The target was a VOC domain-containing protein from the Terrabacteria group.

Target sequence: MTTPYPKTPIKNLVGGVFVPVRNLEKAKQWYKNIFGLEGGEEYFGHIFVVPMEGTAGLVLDTMPQWRKENGDIPTYQAPSIQFLTRNIQASYQFMKENNVELVTEIQDDYYFVFKDLDGNLLMICKSND

Starting nanobody, numbered sequentially along the chain: EVQLVESGGGLVQPGRSLTLSCAASGFTVSLEIMTWYRQAPGKQRELVAFIFKEIAAPADSVKGRFTISRDNAKNSIYLQMNSLRPEDTALYYCAAKSVRKPGGKENKTYWGQGTQVTVSS

In silico complex, binder last:
Amino acid sequence: MTTPYPKTPIKNLVGGVFVPVRNLEKAKQWYKNIFGLEGGEEYFGHIFVVPMEGTAGLVLDTMPQWRKENGDIPTYQAPSIQFLTRNIQASYQFMKENNVELVTEIQDDYYFVFKDLDGNLLMICKSND
Amino acid sequence: EVQLVESGGGLVQPGRSLTLSCAASGFTVSLEIMTWYRQAPGKQRELVAFIFKEIAAPADSVKGRFTISRDNAKNSIYLQMNSLRPEDTALYYCAAKSVRKPGGKENKTYWGQGTQVTVSS
């Protein structure tokens, strides 16, 4: 029996996520400090490949081709990426102690929203492991 | 022990294609930033392409002609080089960038020995 719709050449797989940042060096250090990252590599003068686990790549990007005419970057204005934790309460307290801007309290004992250095809205979410 | 072994270089005519291979041992290529570099005589080493997880890109100078890929089962990366030009003549190096060692506090870059590509009539 043939399928009733055309076969897509697009994989069912998220390959990468790009986070807009204003200054690559400052953002790199912020992410390294907050997430305890070691390593990573800059390419082409505008991206930093973040050495996080998982299948999808995470990239900090100054987005030279996507800035507004006034130079503003297109930051995430709604929560866009979930970062996982084994301890949501400890993570929330860690963020407070490191002066990270917290947008919400812990919601449903499951997640909270914070802003990164450049004002991107992102989530910390409880993992099941 | 970390090792990177490039192969697939050779002498080819302009317009032809080559596939370079880089076999890795001592670490898992799918967990690291893997890169191809090249160095022509008298020139500085230049980035050709990188791959990390599902993100990959060639340098602007070879965009549209060269493609980096990875085979996790063979613990290898590849560089498909199409429409070769004399200016692509160089020693091509595979590199594992920012490799984390167990117990270590510093990341290291590991290099292969290189494979020669010569594009000439």
């Amino acid at each position: 029996m043939t399928t009733p719709y055309p076969k897509t050449p697009i994989k069912n797989l998220v390959g990468g996520v790009f986070v807009p940042v204003r200054n690559l060096e400052k953002a790199k250090q912020w992410y390294k400090n907050i997430f305890g990252l070691e390593g990573g590599e800059e390419y082409f003068g505008h991206i930093f490949v973040v050495p996080m686990e998982g299948t999808a790549g995470l990239v900090l990007d100054t987005m030279p081709q996507w800035r507004k005419e006034n130079g503003d970057i297109p930051t995430y204005q709604a929560p866009s990426i979930q970062f996982l934790t084994r301890n949501i309460q400890a993570s929330y307290q860690f963020m407070k102690e490191n002066n990270v801007e917290l947008v919400t309290e812990i919601q449903d004992d499951y997640y909270f929203v914070f802003k990164d250095l450049d004002g991107n809205l992102l989530m910390i979410c409880k993992s099941n492991d | 022990e970390v090792q990177l072994v490039e192969s697939g270089g050779g002498l080819v005519q302009p317009g032809r294609s080559l596939t370079l291979s880089c076999a890795a041992s001592g670490f898992t290529v799918s967990l690291e930033i893997m890169t191809w570099y090249r160095q022509a005589p008298g020139k500085q080493r230049e980035l050709v392409a990188f791959i990390f997880k599902e993100i990959a890109a060639p340098a602007d100078s070879v965009k549209g002609r060269f493609t980096i890929s990875r085979d996790n089962a063979k613990n290898s990366i590849y560089l498909q080089m199409n429409s070769l030009r004399p200016e692509d003549t160089a020693l091509y190096y595979c590199a594992a960038k920012s490799v984390r060692k167990p117990g270590g506090k510093e990341n290291k870059t590991y290099w292969g020995q290189g494979t020669q590509v010569t594009v000439s009539s």

Every structure, gain and loss described here was computed rather than measured.

## Round 1: Lys101 and Asn107

Alanine in place of the binder's Lys101, with arginine in place of Asn107, was predicted to benefit binding. In CDR3, Lys101 had held no steady contact, and Asn107 had only grazed target Glu38 and Gly39. Ala101 rested against Glu38 and formed a backbone-to-backbone hydrogen bond with it. Arg107 lay on Gly39, hydrogen-bonded to the backbone of target Gly40 and made a salt bridge with target Glu41.

Nearby, binder Val99 gained a backbone bond to Gly40, and binder Arg100 a salt bridge to target Glu53. CDR3 seemed to fit this acidic stretch better, though neither swap could be credited alone. The variant became the current lead.

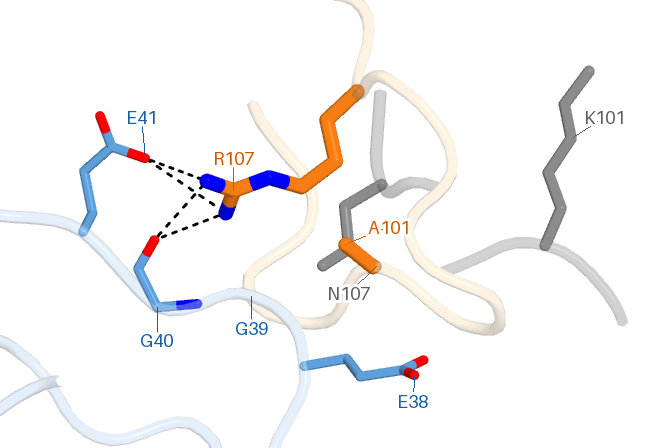
Alanine in place of Lys101 and arginine in place of Asn107 beside target Glu38 to Glu41, with old side chains gray, new ones orange and target residues blue. Only one of the repeated predictions is pictured each time, with dashes for its possible hydrogen bonds; the text goes by what most predictions agree on, which may be fewer bonds.

## Round 2: Phe50

In silico, tryptophan in place of Phe50 sharply lowered affinity. Either ring at this CDR2 position sat against target Tyr43, Phe44, Ile47 and Val49, but with tryptophan, binder Ile55 lost target Phe18 and Val59. The larger ring may have disturbed neighboring hydrophobic packing. Phe50 stayed.

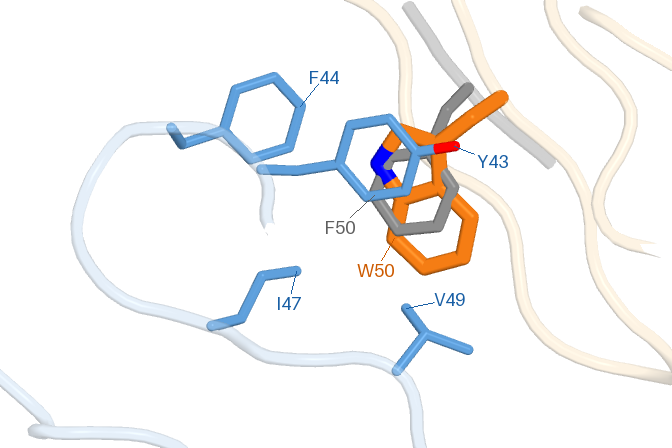
Tryptophan in place of Phe50, with target Tyr43, Phe44, Ile47 and Val49.

## Round 3: Lys53 and Glu54

Compared with the current lead, the binder carrying histidine in place of Lys53 and leucine in place of Glu54 showed a large loss of predicted affinity. Lys53 had hydrogen-bonded to the backbone of target Met52 and Gly54, while Glu54 lay against target Leu13 and Gly15. The variant adopted a different pose, with His53 brushing target Phe18 and Leu54 meeting target Gln65. Losing the lysine's bonds may have released CDR2, but that swap was not tested alone. Both were dropped.

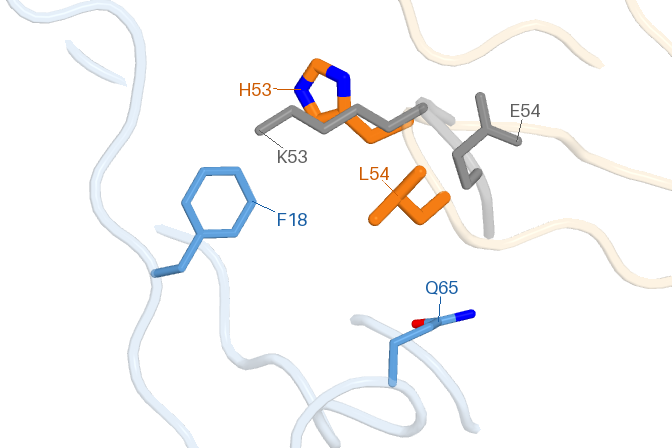
Histidine in place of Lys53 and leucine in place of Glu54 near target Phe18 and Gln65, with the old binder laid onto the new pose.

## Round 4: Phe52 and Gly104

With glycine in place of Phe52 and proline in place of Gly104, the nanobody was expected to bind far less strongly. Phe52 had covered target Val49, and the Gly104 backbone had hydrogen-bonded to target Glu38. The variant could not be placed reliably, so its contacts were unknown. Glycine removed a hydrophobic ring and proline restricted the CDR3 backbone, and either could have mattered. Neither was kept.

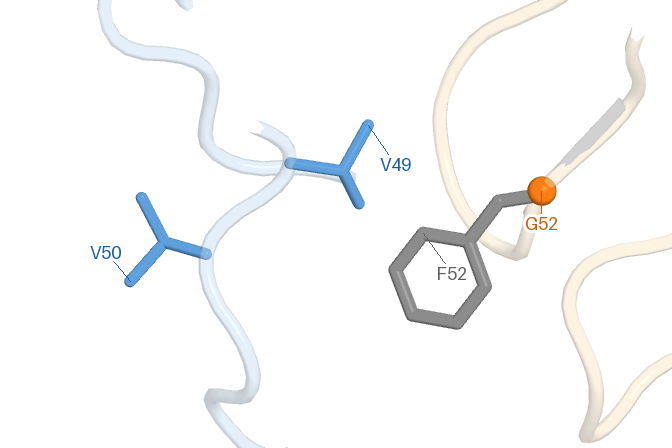
Glycine in place of Phe52 near target Val49 and Val50, with the variant laid onto the earlier design's pose.

## Round 5: Arg100 and Ala101

Histidine in place of Arg100, with tyrosine in place of Ala101, destabilized the modelled complex. The arginine's salt bridge to target Glu53 gave way to a glancing contact between His100 and target Pro51. Tyr101 kept none of alanine's hold on target Glu38, and backbone bonds from binder Val99 and Gly103 also disappeared. The pair appeared to loosen CDR3 and was set aside.

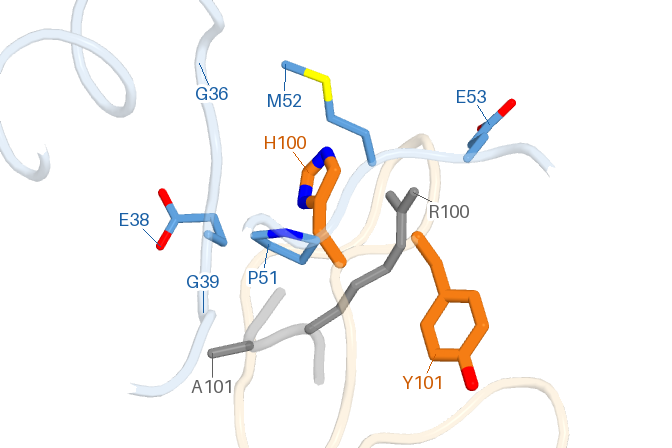
Histidine in place of Arg100 and tyrosine in place of Ala101, near target Glu38, Gly39, Pro51 and Glu53.

## Round 6: Phe52

Between the current lead and a variant with tryptophan in place of Phe52, the better predicted binder was the variant. Tryptophan kept the contact with target Val49 and also reached target Gly57. Glycine leaves a strand's backbone exposed, which probably gave the broader ring a surface to lie on. Although binder Glu54 lost target Leu13, this design became the current lead.

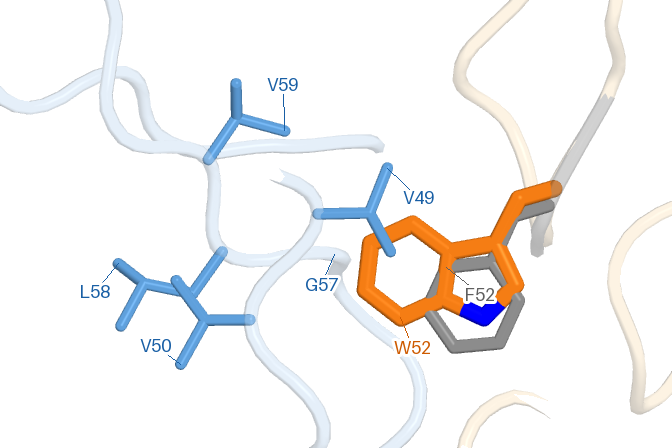
Tryptophan in place of Phe52, with target Val49, Val50, Gly57, Leu58 and Val59.

## Round 7: Glu54 and Pro58

Aspartate in place of Glu54, with threonine in place of Pro58, was computed to be beneficial for binding. Asp54 lay on target Gly15 as glutamate had, and Thr58, like proline, only skimmed target Phe44. Elsewhere, binder Trp52 gained target Val59, while binder Ile33 lost target Glu41. CDR2 may have settled differently, but the contacts did not clearly explain the gain or assign it to either swap. Both were carried into the current lead.

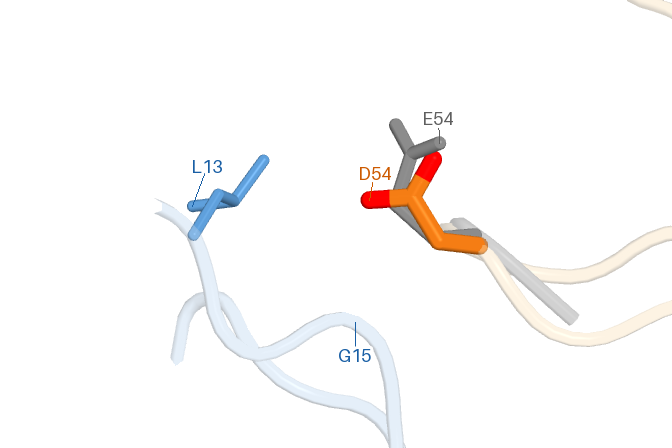
Aspartate in place of Glu54, with target Leu13 and Gly15.

## Round 8: Ile33

Threonine in place of Ile33 was expected to lower affinity greatly. Both side chains met target Tyr43 from CDR1, yet binder Lys97 lost its salt bridge to target Glu41, and binder Val99 its backbone bond to target Gly40. The larger, nonpolar isoleucine may have braced CDR3 against the target. It was retained.

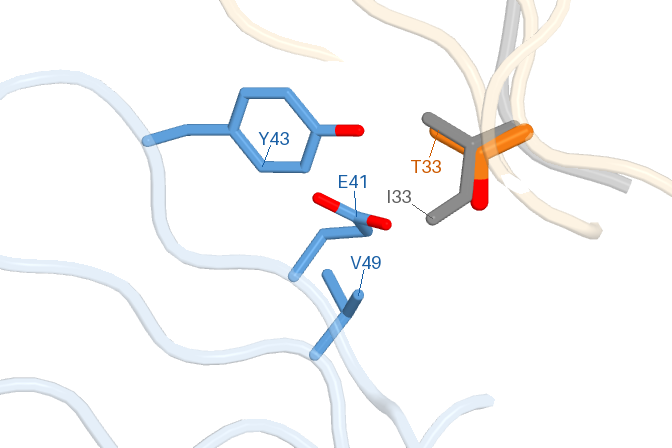
Threonine in place of Ile33, with target Glu41, Tyr43 and Val49.

## Round 9: Asp54 and Gly103

Against the current lead, the binder with leucine in place of Asp54 and tyrosine in place of Gly103 showed a steep fall in computed affinity. Leu54 reached beyond target Gly15 to Leu13 and Thr55. However, Tyr103 lost glycine's backbone bond to target Glu38, and binder Arg100 lost its salt bridge to target Glu53. Extra packing in CDR2 apparently did not offset the disruption, though either swap could have been responsible. Both were discarded.

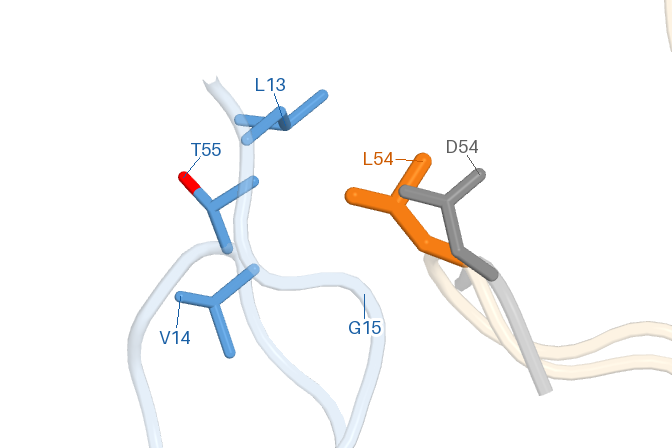
Leucine in place of Asp54, with target Leu13, Val14, Gly15 and Thr55.

## Round 10: Arg100

Given alanine in place of Arg100, the nanobody was predicted to bind less strongly. Arginine had lain against target Glu53 and paired with its charge, whereas alanine made only faint contact with target Glu38, Gly39 and Pro51. This single swap suggested that the salt bridge was useful, and Arg100 stayed.

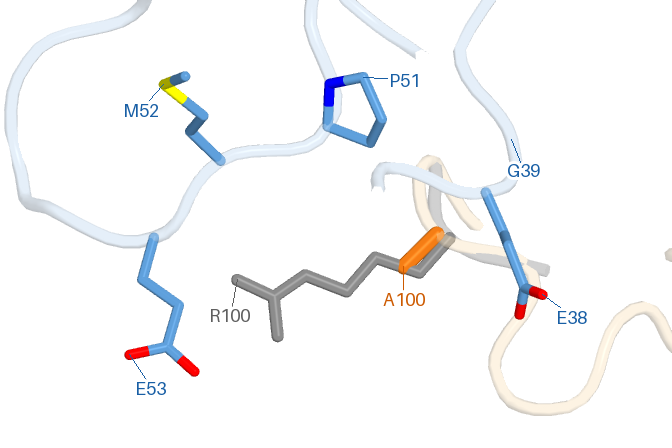
Alanine in place of Arg100, with target Glu38, Gly39, Pro51 and Glu53.

## Round 11: Ile55

Methionine in place of Ile55 strongly destabilized the predicted complex. Both residues contacted target Gly16, Phe18, Gly57 and Val59. Binder Trp52 lost Val59, but that had also happened with the milder loss in round 10, so the contacts explained little. The stiffer, branched isoleucine perhaps fitted these strands better than flexible methionine. The current lead stood.

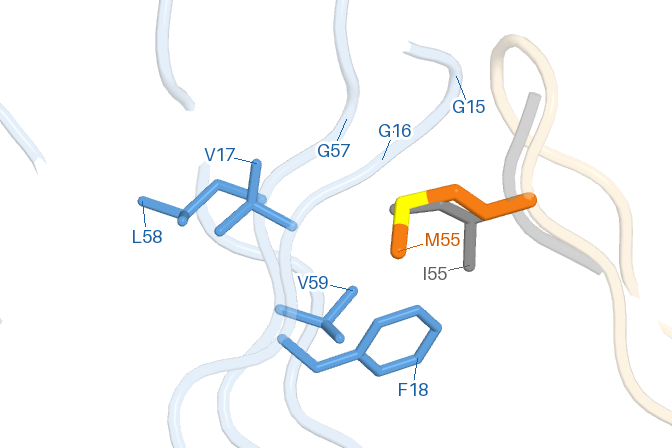
Methionine in place of Ile55, with target Gly16, Phe18, Gly57 and Val59.

## Round 12: Ile55 and Thr58

Of the current lead and a variant with serine in place of Ile55 and tryptophan in place of Thr58, the lead was by far the better predicted binder. No dependable binding arrangement emerged for the variant. Thr58 had scarcely met target Phe44, whereas Ile55 had covered the patch around target Phe18 and Val59. Small, polar serine was therefore the likelier cause, although it was not isolated. Neither swap went forward.

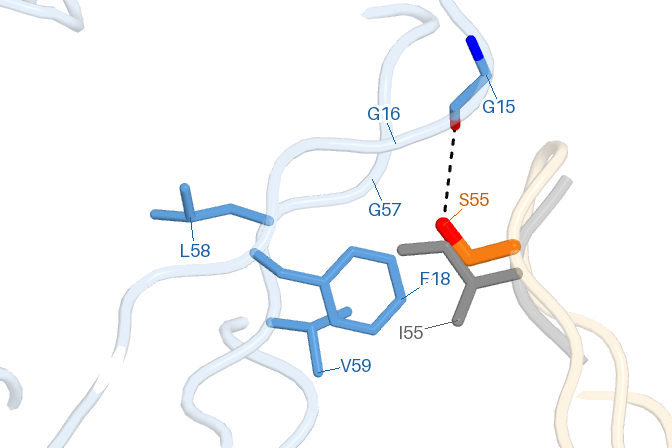
Serine in place of Ile55, with target Gly16, Phe18, Gly57 and Val59.

## Round 13: Asp54 and Ile55

Leucine in place of Asp54, with glutamine in place of Ile55, was highly detrimental to predicted binding. The old residues had spanned target Gly15, Gly16, Phe18, Gly57 and Val59, but the variant's position on the target was uncertain. A polar amide would plausibly suit that nonpolar surface poorly. Leu54 had also appeared in earlier large losses, however, so the cause remained open. The current lead was unchanged.

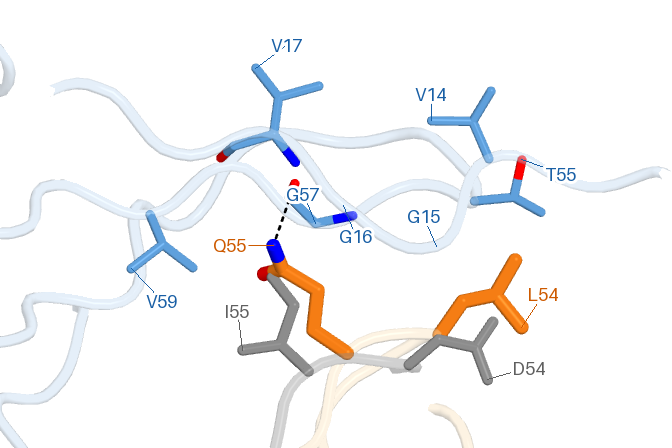
Leucine in place of Asp54 and glutamine in place of Ile55, near target Gly15, Gly16, Gly57 and Val59.

## Round 14: Trp52 and Thr58

In silico, valine in place of Trp52 and tryptophan in place of Thr58 cut affinity severely. Trp52 had stretched across target Val49, Gly57, Leu58 and Val59, while valine reached only Val49. Trp58 engaged target Phe44 no more than threonine had. The lost coverage agreed with a preference for a large ring at binder position 52, though Trp58 may have contributed. Both swaps were rejected.

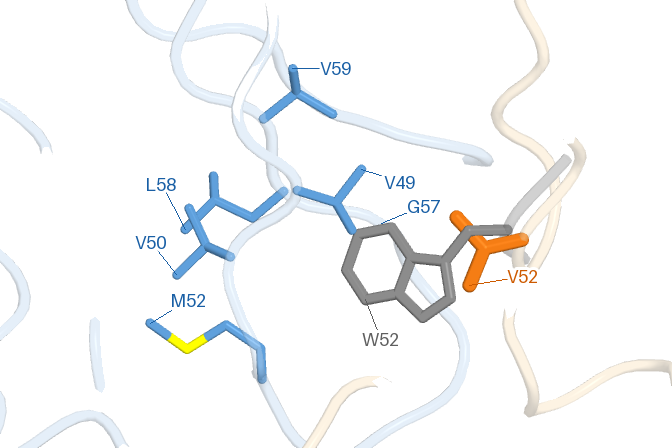
Valine in place of Trp52, with target Val49, Gly57, Leu58 and Val59.

## Round 15: Arg100

Relative to the current lead, the binder carrying leucine in place of Arg100 lost predicted affinity. Leucine settled against target Pro51 but could not replace the salt bridge to target Glu53. Together with the alanine and histidine variants, this suggested that reach and positive charge mattered more here than nonpolar bulk. Arginine remained.

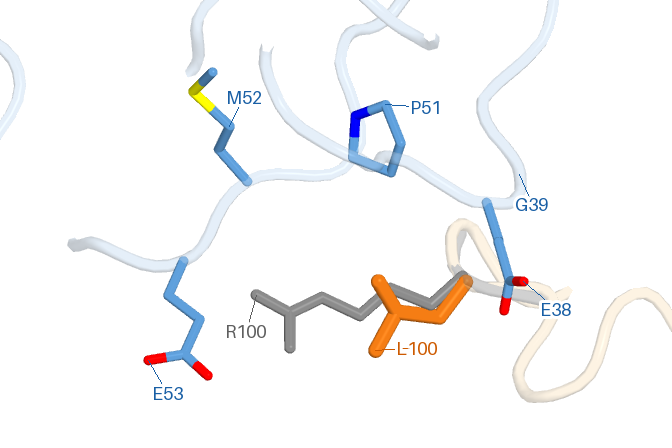
Leucine in place of Arg100, with target Pro51, Met52 and Glu53.

## Round 16: Thr35 and Ala59

With isoleucine in place of both Thr35 and Ala59, the nanobody was expected to bind less tightly. Thr35 had rested on target Tyr43, which Ile35 hardly reached, while Ile59 kept alanine's contact with target Phe44. Binder Arg100 also lost its salt bridge, and binder Ala101 its packing against target Glu38. Added bulk at either site may have shifted the binder. The pair was not kept.

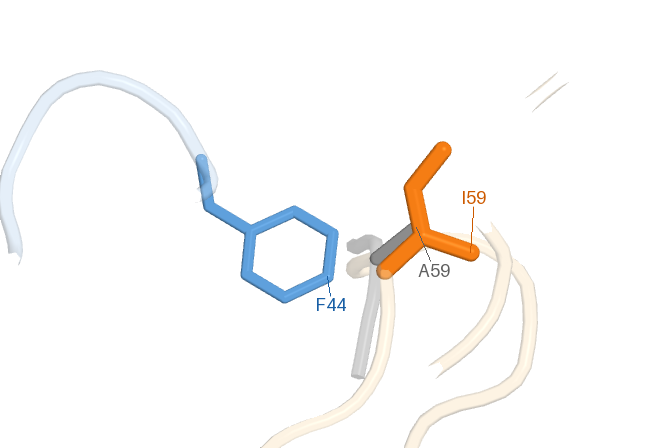
Isoleucine in place of Ala59, with target Phe44.

## Round 17: Thr58 and Ala101

The computed outcome of tyrosine in place of Thr58 and lysine in place of Ala101 was a less stable complex. Tyr58, like threonine, stayed at the fringe of target Phe44. Lys101 gave up alanine's packing and backbone bond with target Glu38, and binder Gly103 lost its bond there too. As in the starting design, lysine found no salt bridge despite the nearby acid, suggesting that backbone fit mattered more, though Tyr58's effect was not separated. The current lead held.

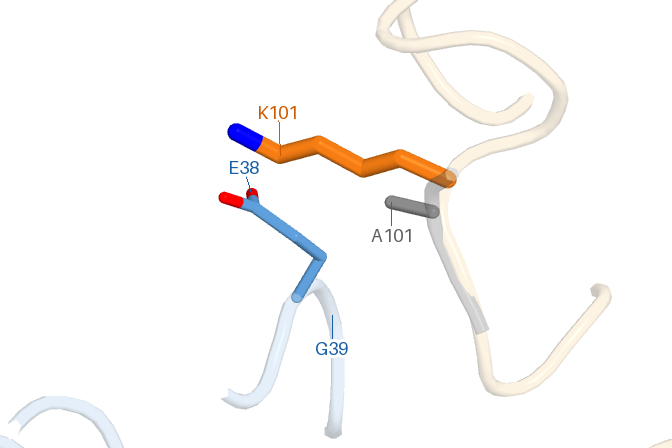
Lysine in place of Ala101, with target Glu38 and Gly39.

## Round 18: Ala59

Between the current lead and a variant with phenylalanine in place of Ala59, the lead was predicted to bind much better. Both residues touched target Phe44. Binder Trp52 lost target Val59, and binder Lys53 gained a bond to the backbone of target Ala56, changes that hardly explained so large a drop. Limited room beside Phe44 would fit both this result and the Ile59 variant. Ala59 was kept.

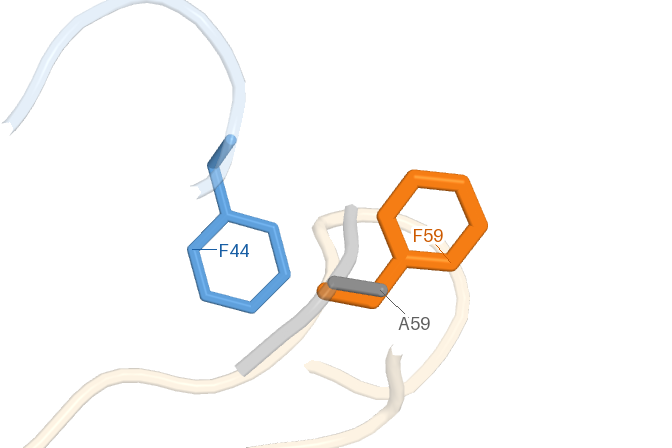
Phenylalanine in place of Ala59, with target Phe44.

## The resulting design

The best design overall came from round 7 and carried Trp52, Asp54, Thr58, Ala101 and Arg107. It was predicted to bind far better than the start, with a confidently modelled interface.

Final sequence: EVQLVESGGGLVQPGRSLTLSCAASGFTVSLEIMTWYRQAPGKQRELVAFIWKDIAATADSVKGRFTISRDNAKNSIYLQMNSLRPEDTALYYCAAKSVRAPGGKERKTYWGQGTQVTVSS

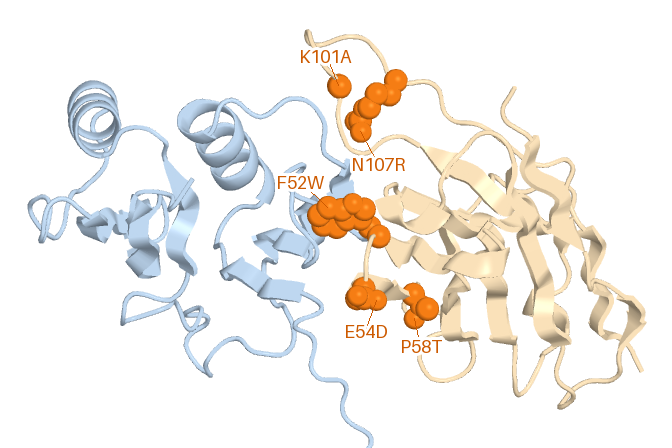
The whole final complex, with the target pale blue, the binder pale orange and side chains that differ from the start as orange spheres.

## What the predictions favored

On the target's strands, the predictions favored closely fitted hydrophobic side chains from the binder: Ile33 on Tyr43, Phe50 against Tyr43, Ile47 and Val49, Trp52 across Val49 and Gly57 to Val59, and Ile55 by Phe18 and Val59. Size was specific to each site, since tryptophan helped at 52 but hurt at 50, and small Ala59 was preferred beside target Phe44.

Around that core, they favored binder Lys97 and Arg107 paired with target Glu41, and binder Arg100 with target Glu53. Binder Val99, Ala101 and Gly103 supplied backbone bonds to target Gly40 and Glu38, while binder Lys53 held the target's loop backbone, with Asp54 alongside. Of these, only Arg100 was tested alone.

The clearest things to avoid in the binder were threonine at 33, methionine at 55, added bulk at 50 or 59, and loss of arginine at 100. Paired swaps also argued, less firmly, against small residues at 52, leucine at 54, polar residues at 55 and large ones at 101 or 103. Aromatic rings at 58 brought no predicted benefit in any pairing tried.